Target, urease accessory protein UreE from Gammaproteobacteria: MIKFTHLVHHHHDEHHHNEEHAHNATELTICLTMQERTKSRLKVMLSDGSEAGLFLPRGTVLKEHDIVESDDGVQAMITAAEETVSTVYSDDLLLLAKACYHLGNRHVPLQVEAGWCRYLHDHVLDDMVQRLGLNVKVEQAKYQPEPGAYGGSSAGSHDGHHH

Starting design, a nanobody (VHH) of 117 residues: QVQLVESGGGLVQSGDSLRLSCTASGRDFSEMAVGWYRQAPGKRRELVADISDQGLTDYADSVKGRFTISRDNTKDTVYLQMNSLKPEDTAVYYCNAYNDWKGIDYWGKGTQVTVSS

Computed backbone of the complex, before any changes:
Amino acid sequence: MIKFTHLVHHHHDEHHHNEEHAHNATELTICLTMQERTKSRLKVMLSDGSEAGLFLPRGTVLKEHDIVESDDGVQAMITAAEETVSTVYSDDLLLLAKACYHLGNRHVPLQVEAGWCRYLHDHVLDDMVQRLGLNVKVEQAKYQPEPGAYGGSSAGSHDGHHH
Amino acid sequence: QVQLVESGGGLVQSGDSLRLSCTASGRDFSEMAVGWYRQAPGKRRELVADISDQGLTDYADSVKGRFTISRDNTKDTVYLQMNSLKPEDTAVYYCNAYNDWKGIDYWGKGTQVTVSS
């Protein structure tokens, strides 16, 4: 079983074309949900059907297109699994900003993009967003919330009850 | 809240075995990674072994082949079997449970292991 122990950073200063993607001799990928991308120890399935393990430093959070590497140099690229999410599309930028504010105030891990935002589907959160006057689309999609949104609020002596 | 209680420490001779237990109270222990750390006098606390919520294990080089970590989620307990003990294994052993998603950990108060030559 391959043990992936660290992330590999891209070498931007070595090349200008496509090598910023880590010159992928690796065809191997690992498809992970957002919660799985936060785990420092995880048994995973590689794209070739073989099993492997993540043995990363505690607190490592993986993003889509990150490259993990074993001590003997085997590499795999992280891909984001599709998950059940709520996506809020709006041309009303102020209203969308208000939704992001209220979701953030509830410590919701939130993906924020031009013209839309996304969170893991939750009926209570959906209802709140709809009451602001926005439409919520429940769908299967990739999910990558803003960095830092998923660790800081839970560090207090009060384990916040997550909805 | 999770509370962790270590047990099984004691005074033994070189070559002996001990089994440490870390028992949790509270919810979600089965969803947490658990590690055993140790701290000898004058040294930094170091990771000895850990086990994921799915049973994936890792060990410090100094204990590989001698120590075995395991978990029994029906008892909310993680064990450290320590074989072929050496005087350099003398330390206070601490249990740590870590929730990767929340970024929160919990520590036990520790159990003393002393190995005489």

The site combines a helix bearing Met34, Gln35 and Thr38, strands bearing Arg41, Leu42 and Phe55, and nearby loops. The binder's CDR2 forms salt bridges from Asp50 and Asp58 to the target's Arg41, and from Asp53 to its Lys39. CDR3 meets the helix and the target's Arg58. Numbering runs sequentially along each chain, without an antibody scheme. All structures and binding effects here are computed, not measured.

## Candidate 1: W101E

With W101E in place, the binder is predicted to bind about as before. Trp101 in CDR3 lies against the target's Met34, Gln35, Thr38, Pro109 and Tyr150, whereas glutamate hydrogen-bonds to Gln35. The contacts do not explain why losing so much packing costs so little. Tryptophan stays.

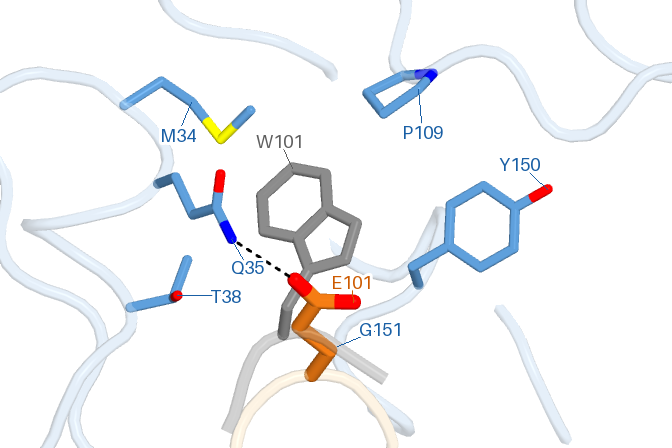
W101E, with the old side chain in gray, the new one in orange, and target residues including Met34, Gln35, Thr38 and Tyr150 in blue. Dashes in these pictures mark polar contacts in a single prediction; the discussion ignores those that don't recur across predictions.

## Candidate 2: D100N

For D100N, the prediction is improved binding. Asp100 in CDR3 packs against the target's Thr38 and Lys39 and hydrogen-bonds to Ser40. Asparagine keeps the Thr38 packing and bonds to that residue's backbone instead. Its amide can donate a hydrogen bond to a backbone carbonyl, which aspartate normally cannot, and this may explain the gain. D100N enters the working design.

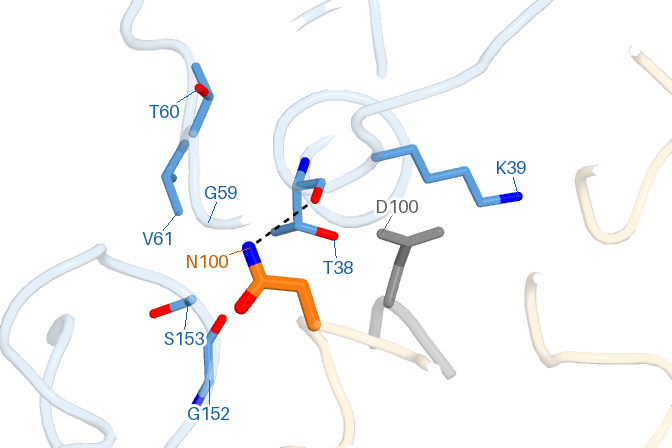
D100N beside the target's Thr38, Lys39 and Gly59.

## Candidate 3: L56R

Against the working design, L56R loses heavily on predicted affinity. Leu56 in CDR2 rests on the target's Leu42 and Phe55, and with arginine there is no reliable bound pose. A charged group probably suits this hydrophobic patch poorly, so leucine remains.

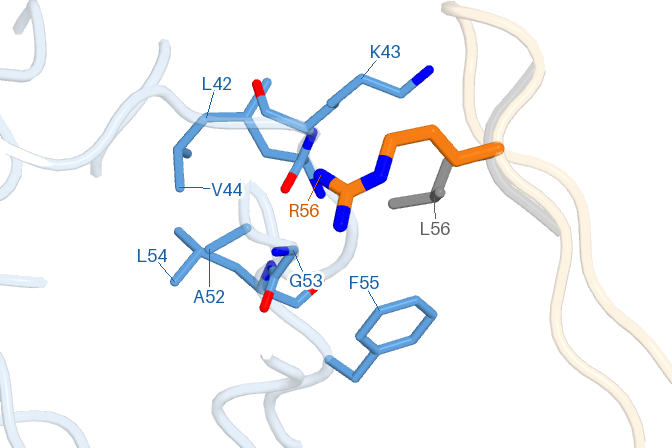
L56R laid onto the earlier design's pose, near the target's Leu42, Lys43 and Phe55.

## Candidate 4: G35S

The computed effect of G35S is roughly neutral. Gly35 in CDR1 has no lasting contact with the target, and serine only brushes the target's Arg58. The added hydroxyl seems to find little to do, and glycine is kept.

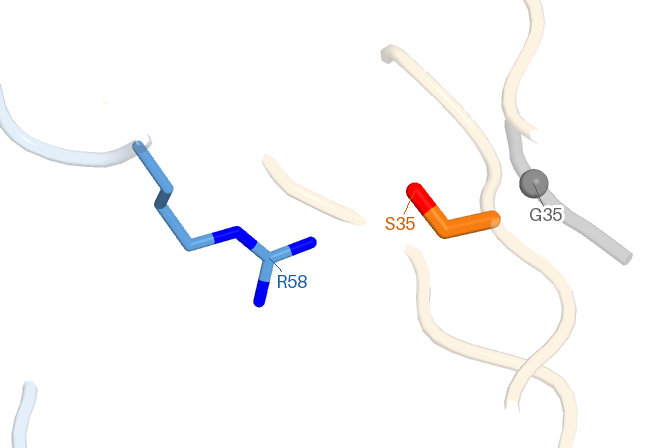
G35S and the target's Arg58.

## Candidate 5: Q54W

The affinity of the Q54W variant is expected to sink far below that of the working design. Gln54 in CDR2 only grazes the target's Lys39, Leu42 and Lys43, yet tryptophan leaves the complex without a dependable pose. A light contact need not mean spare room, and the rigid indole may be too bulky here. Glutamine stays.

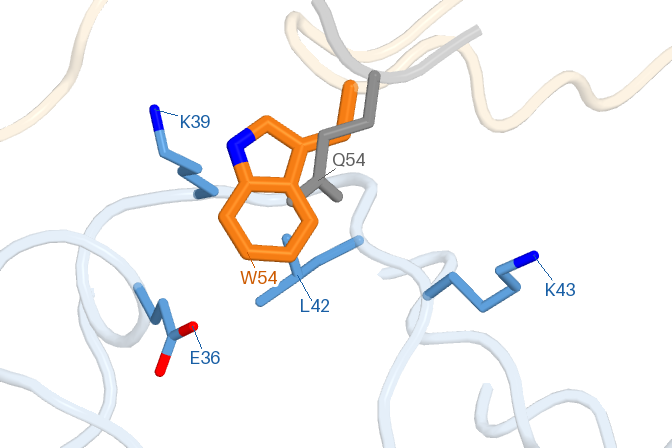
Q54W among the target's Glu36, Lys39, Leu42 and Lys43.

## Candidate 6: G103R and I104L

With G103R and I104L together in CDR3, the binder is predicted to bind more tightly. Gly103 scarcely reaches the target's Gly152, while arginine packs against Tyr150 and Gly151 and hydrogen-bonds to the backbones of Gly148 and Gly151. The binder's Asn100 also gains packing on Gly151. Neither isoleucine nor leucine at 104 holds a contact.

A long side chain may help engage this glycine-rich target loop, though the pair does not separate the contributions of its substitutions. Both are carried forward.

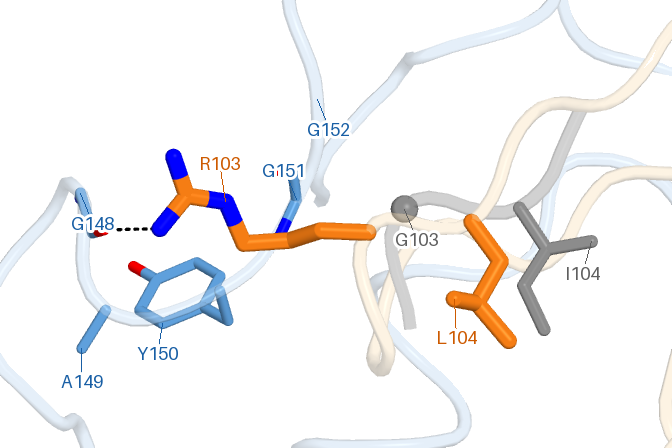
G103R and I104L by the target loop from Gly148 to Gly152.

## Candidate 7: R103V and Y106H

For R103V with Y106H, the prediction is severely impaired binding. Valine keeps only the packing on the target's Tyr150, and the binder's Asn100 loses hold of the target's Gly151 and Gly152. The binder's Asp58 gains a salt bridge to the target's Lys3. CDR3 position 106 has no stable contact as either tyrosine or histidine.

Short, β-branched valine may fit the loop badly, but a histidine effect cannot be excluded. Neither substitution is kept.

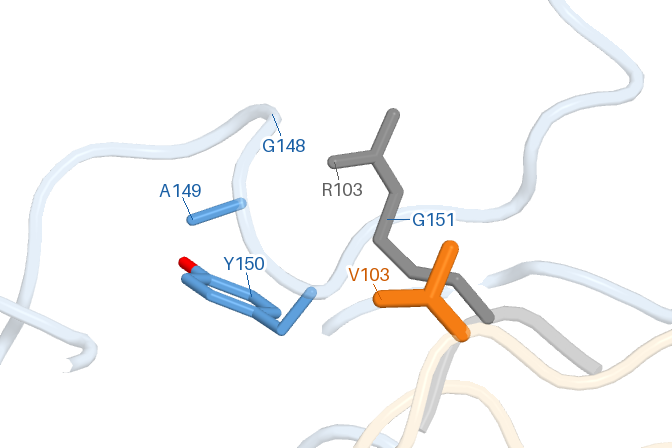
R103V beside the target's Gly148, Ala149, Tyr150 and Gly151.

## Candidate 8: L56D

L56D trails the working design by a wide margin in modelled affinity. Leu56 now packs against the target's Arg41, Leu42 and Phe55, and aspartate yields no trustworthy pose. Since charges of either sign fare badly here, even with Arg41 nearby, nonpolar packing is probably what counts. Leucine is retained.

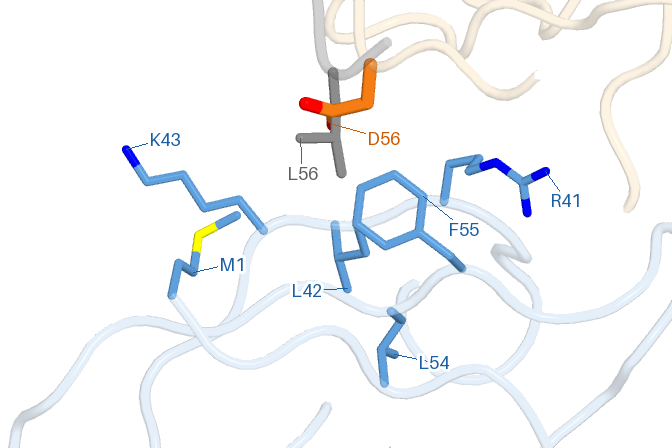
L56D near the target's Arg41, Leu42 and Phe55.

## Candidate 9: A33L

The computed effect of A33L is an improvement. Ala33 in CDR1 makes no consistent contact, but leucine reaches the target's Arg41. The binder's Asp58 also gains packing on Arg41, while its Ser52 loses it. New hydrogen bonds join the binder's framework Tyr37 to the target's Arg58, and the binder's Gln54 to the backbone of the target's Lys43.

Arginine has a hydrocarbon stem as well as a charged tip, and leucine plausibly fills space beside it. A33L joins the working design.

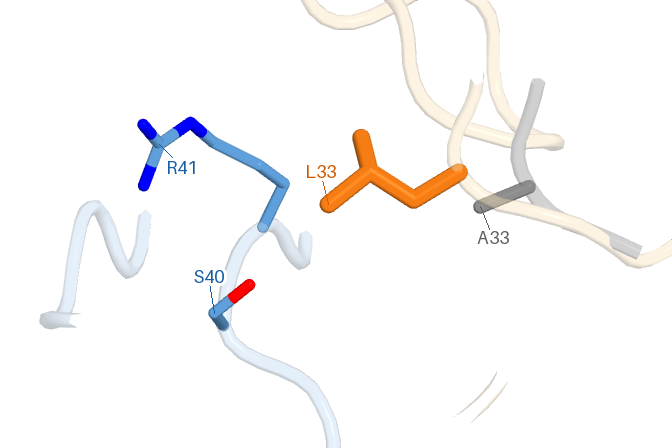
A33L next to the target's Ser40 and Arg41.

## Candidate 10: R103P

With R103P, affinity is expected to fall far below that of the working design. Arg103 at this stage bonds to the backbone of the target's Gly148 and packs against Ala149, whereas proline only skims Tyr150. The binder's Asp58 also loses its packing on the target's Arg41. Proline's short reach and constrained backbone may both upset the fit of CDR3. Arginine stays.

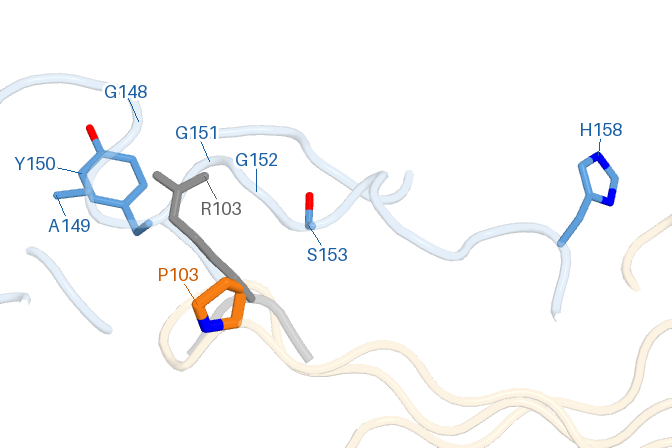
R103P by the target's Gly148, Ala149 and Tyr150.

## Candidate 11: D105N

Once D105N is made, the binder is predicted to bind much as before. Asp105 in CDR3 forms a salt bridge with the target's Arg58, which neutral asparagine hardly contacts. The bridge may be worth little overall, as is common when water competes for both charges. Aspartate remains.

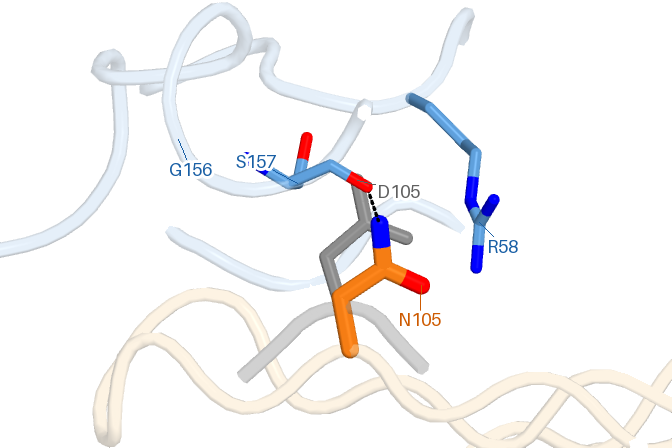
D105N near the target's Arg58, Gly156 and Ser157.

## Candidate 12: Y106R

For Y106R, the prediction is essentially unaltered binding. Tyr106 has no persistent contact, and arginine makes only glancing contact with the target's Ser154. This position appears to lie outside the main interface, and tyrosine is kept.

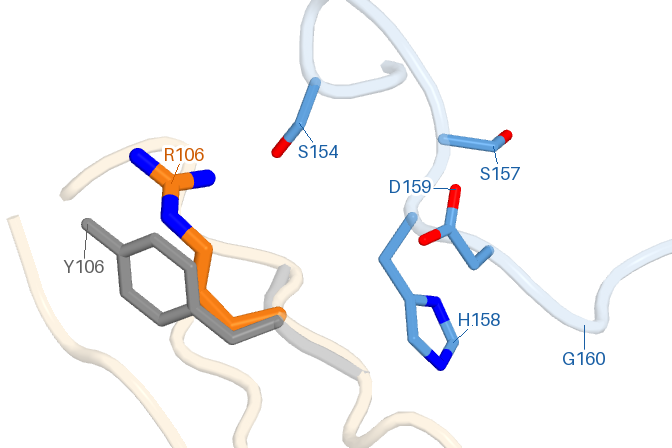
Y106R with the target's Ser154, Ser157 and Asp159.

## Candidate 13: R103L

R103L roughly ties with the working design on predicted affinity. Leucine gives up arginine's hydrogen bond to the target's Gly148 but extends the packing from Ala149 to Tyr150 and Gly151. The binder's Ser52 regains contact with the target's Arg41.

Positive charge at 103 therefore looks dispensable. Reach and flexibility, which leucine has more of than valine or proline, may matter more. The working design keeps arginine.

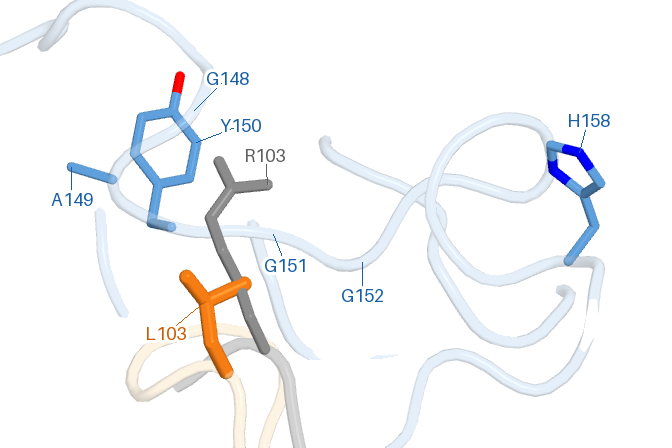
R103L along the target's Gly148, Ala149, Tyr150 and Gly151.

## Candidate 14: Y106F

The modelled effect of Y106F is about neutral. Neither ring is in regular contact with the target, so the tyrosine hydroxyl seems unimportant, and the return of packing between the binder's Ser52 and the target's Arg41 brings no clear benefit. Tyrosine stays.

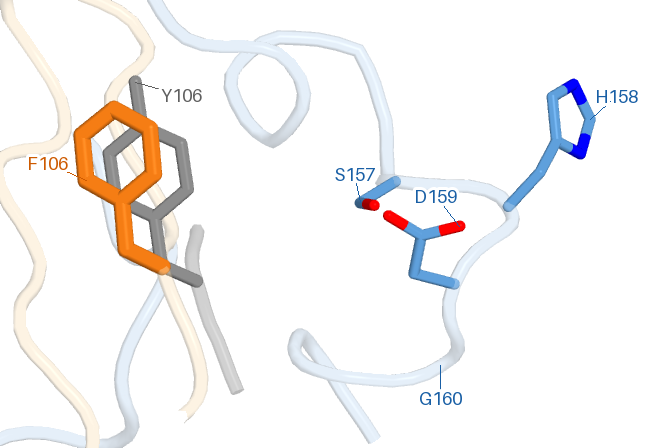
Y106F with the target's Ser157, His158 and Asp159.

## Candidate 15: Q54N

The affinity of the Q54N variant is expected to stay about level. Asparagine preserves glutamine's hydrogen bond to the backbone of the target's Lys43 and adds packing there. The binder's Ser52 and Leu56 gain contacts with the target's Arg41 and Gly53, respectively. Meanwhile the binder's Asp58 loses its Arg41 packing, and its Asp105 loses the bridge to the target's Arg58. Either amide seems to fit, and glutamine is retained.

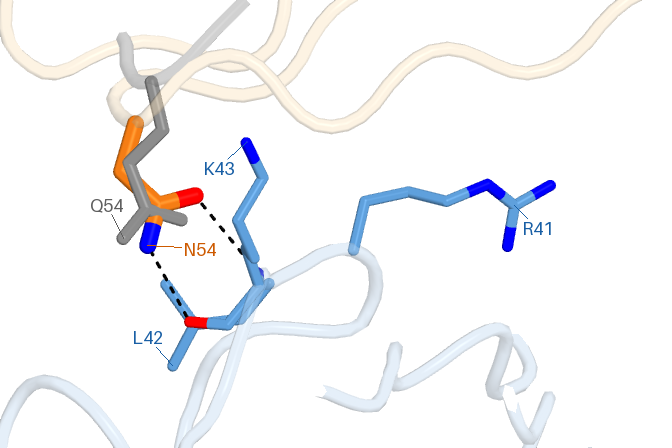
Q54N beside the target's Arg41, Leu42 and Lys43.

## The resulting design

The best design is candidate 9, carrying A33L, D100N, G103R and I104L. It is predicted to bind far better than the starting design, and its interface is modelled with confidence.

Final sequence: QVQLVESGGGLVQSGDSLRLSCTASGRDFSEMLVGWYRQAPGKRRELVADISDQGLTDYADSVKGRFTISRDNTKDTVYLQMNSLKPEDTAVYYCNAYNNWKRLDYWGKGTQVTVSS

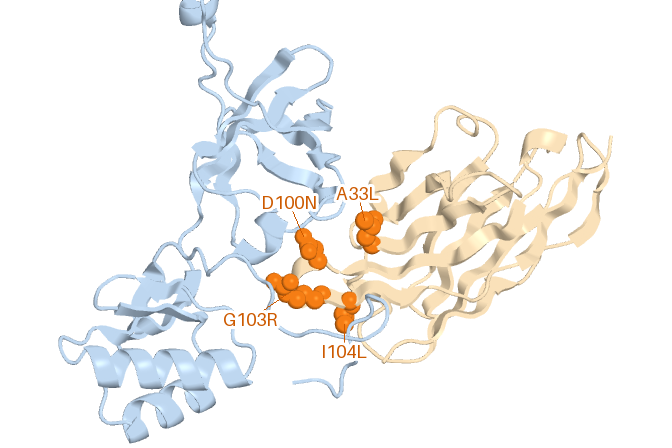
The whole final complex, with the target in pale blue, the binder in pale orange, and side chains that differ from the start as orange spheres.

The predictions favor a binder that surrounds the target's Arg41 with both charge and packing. The binder's Asp50 and Asp58 supply salt bridges, though neither is varied here, while Leu33 and Leu56 supply nonpolar surface. Leu56 also covers the target's Leu42 and Phe55, and charge of either sign is best avoided at 56. Binder position 54 suits an amide that can bond to the backbone of the target's Lys43, and bulky tryptophan is disfavored.

In CDR3, the predictions prefer asparagine to aspartate at 100, beside the target's Thr38. At 103 they favor arginine or leucine, able to lie along the target loop from Gly148 to Gly151, and count against proline and possibly valine. Binder positions 35, 101, 105 and 106 tolerate the single substitutions tried, with no clear gain in predicted affinity.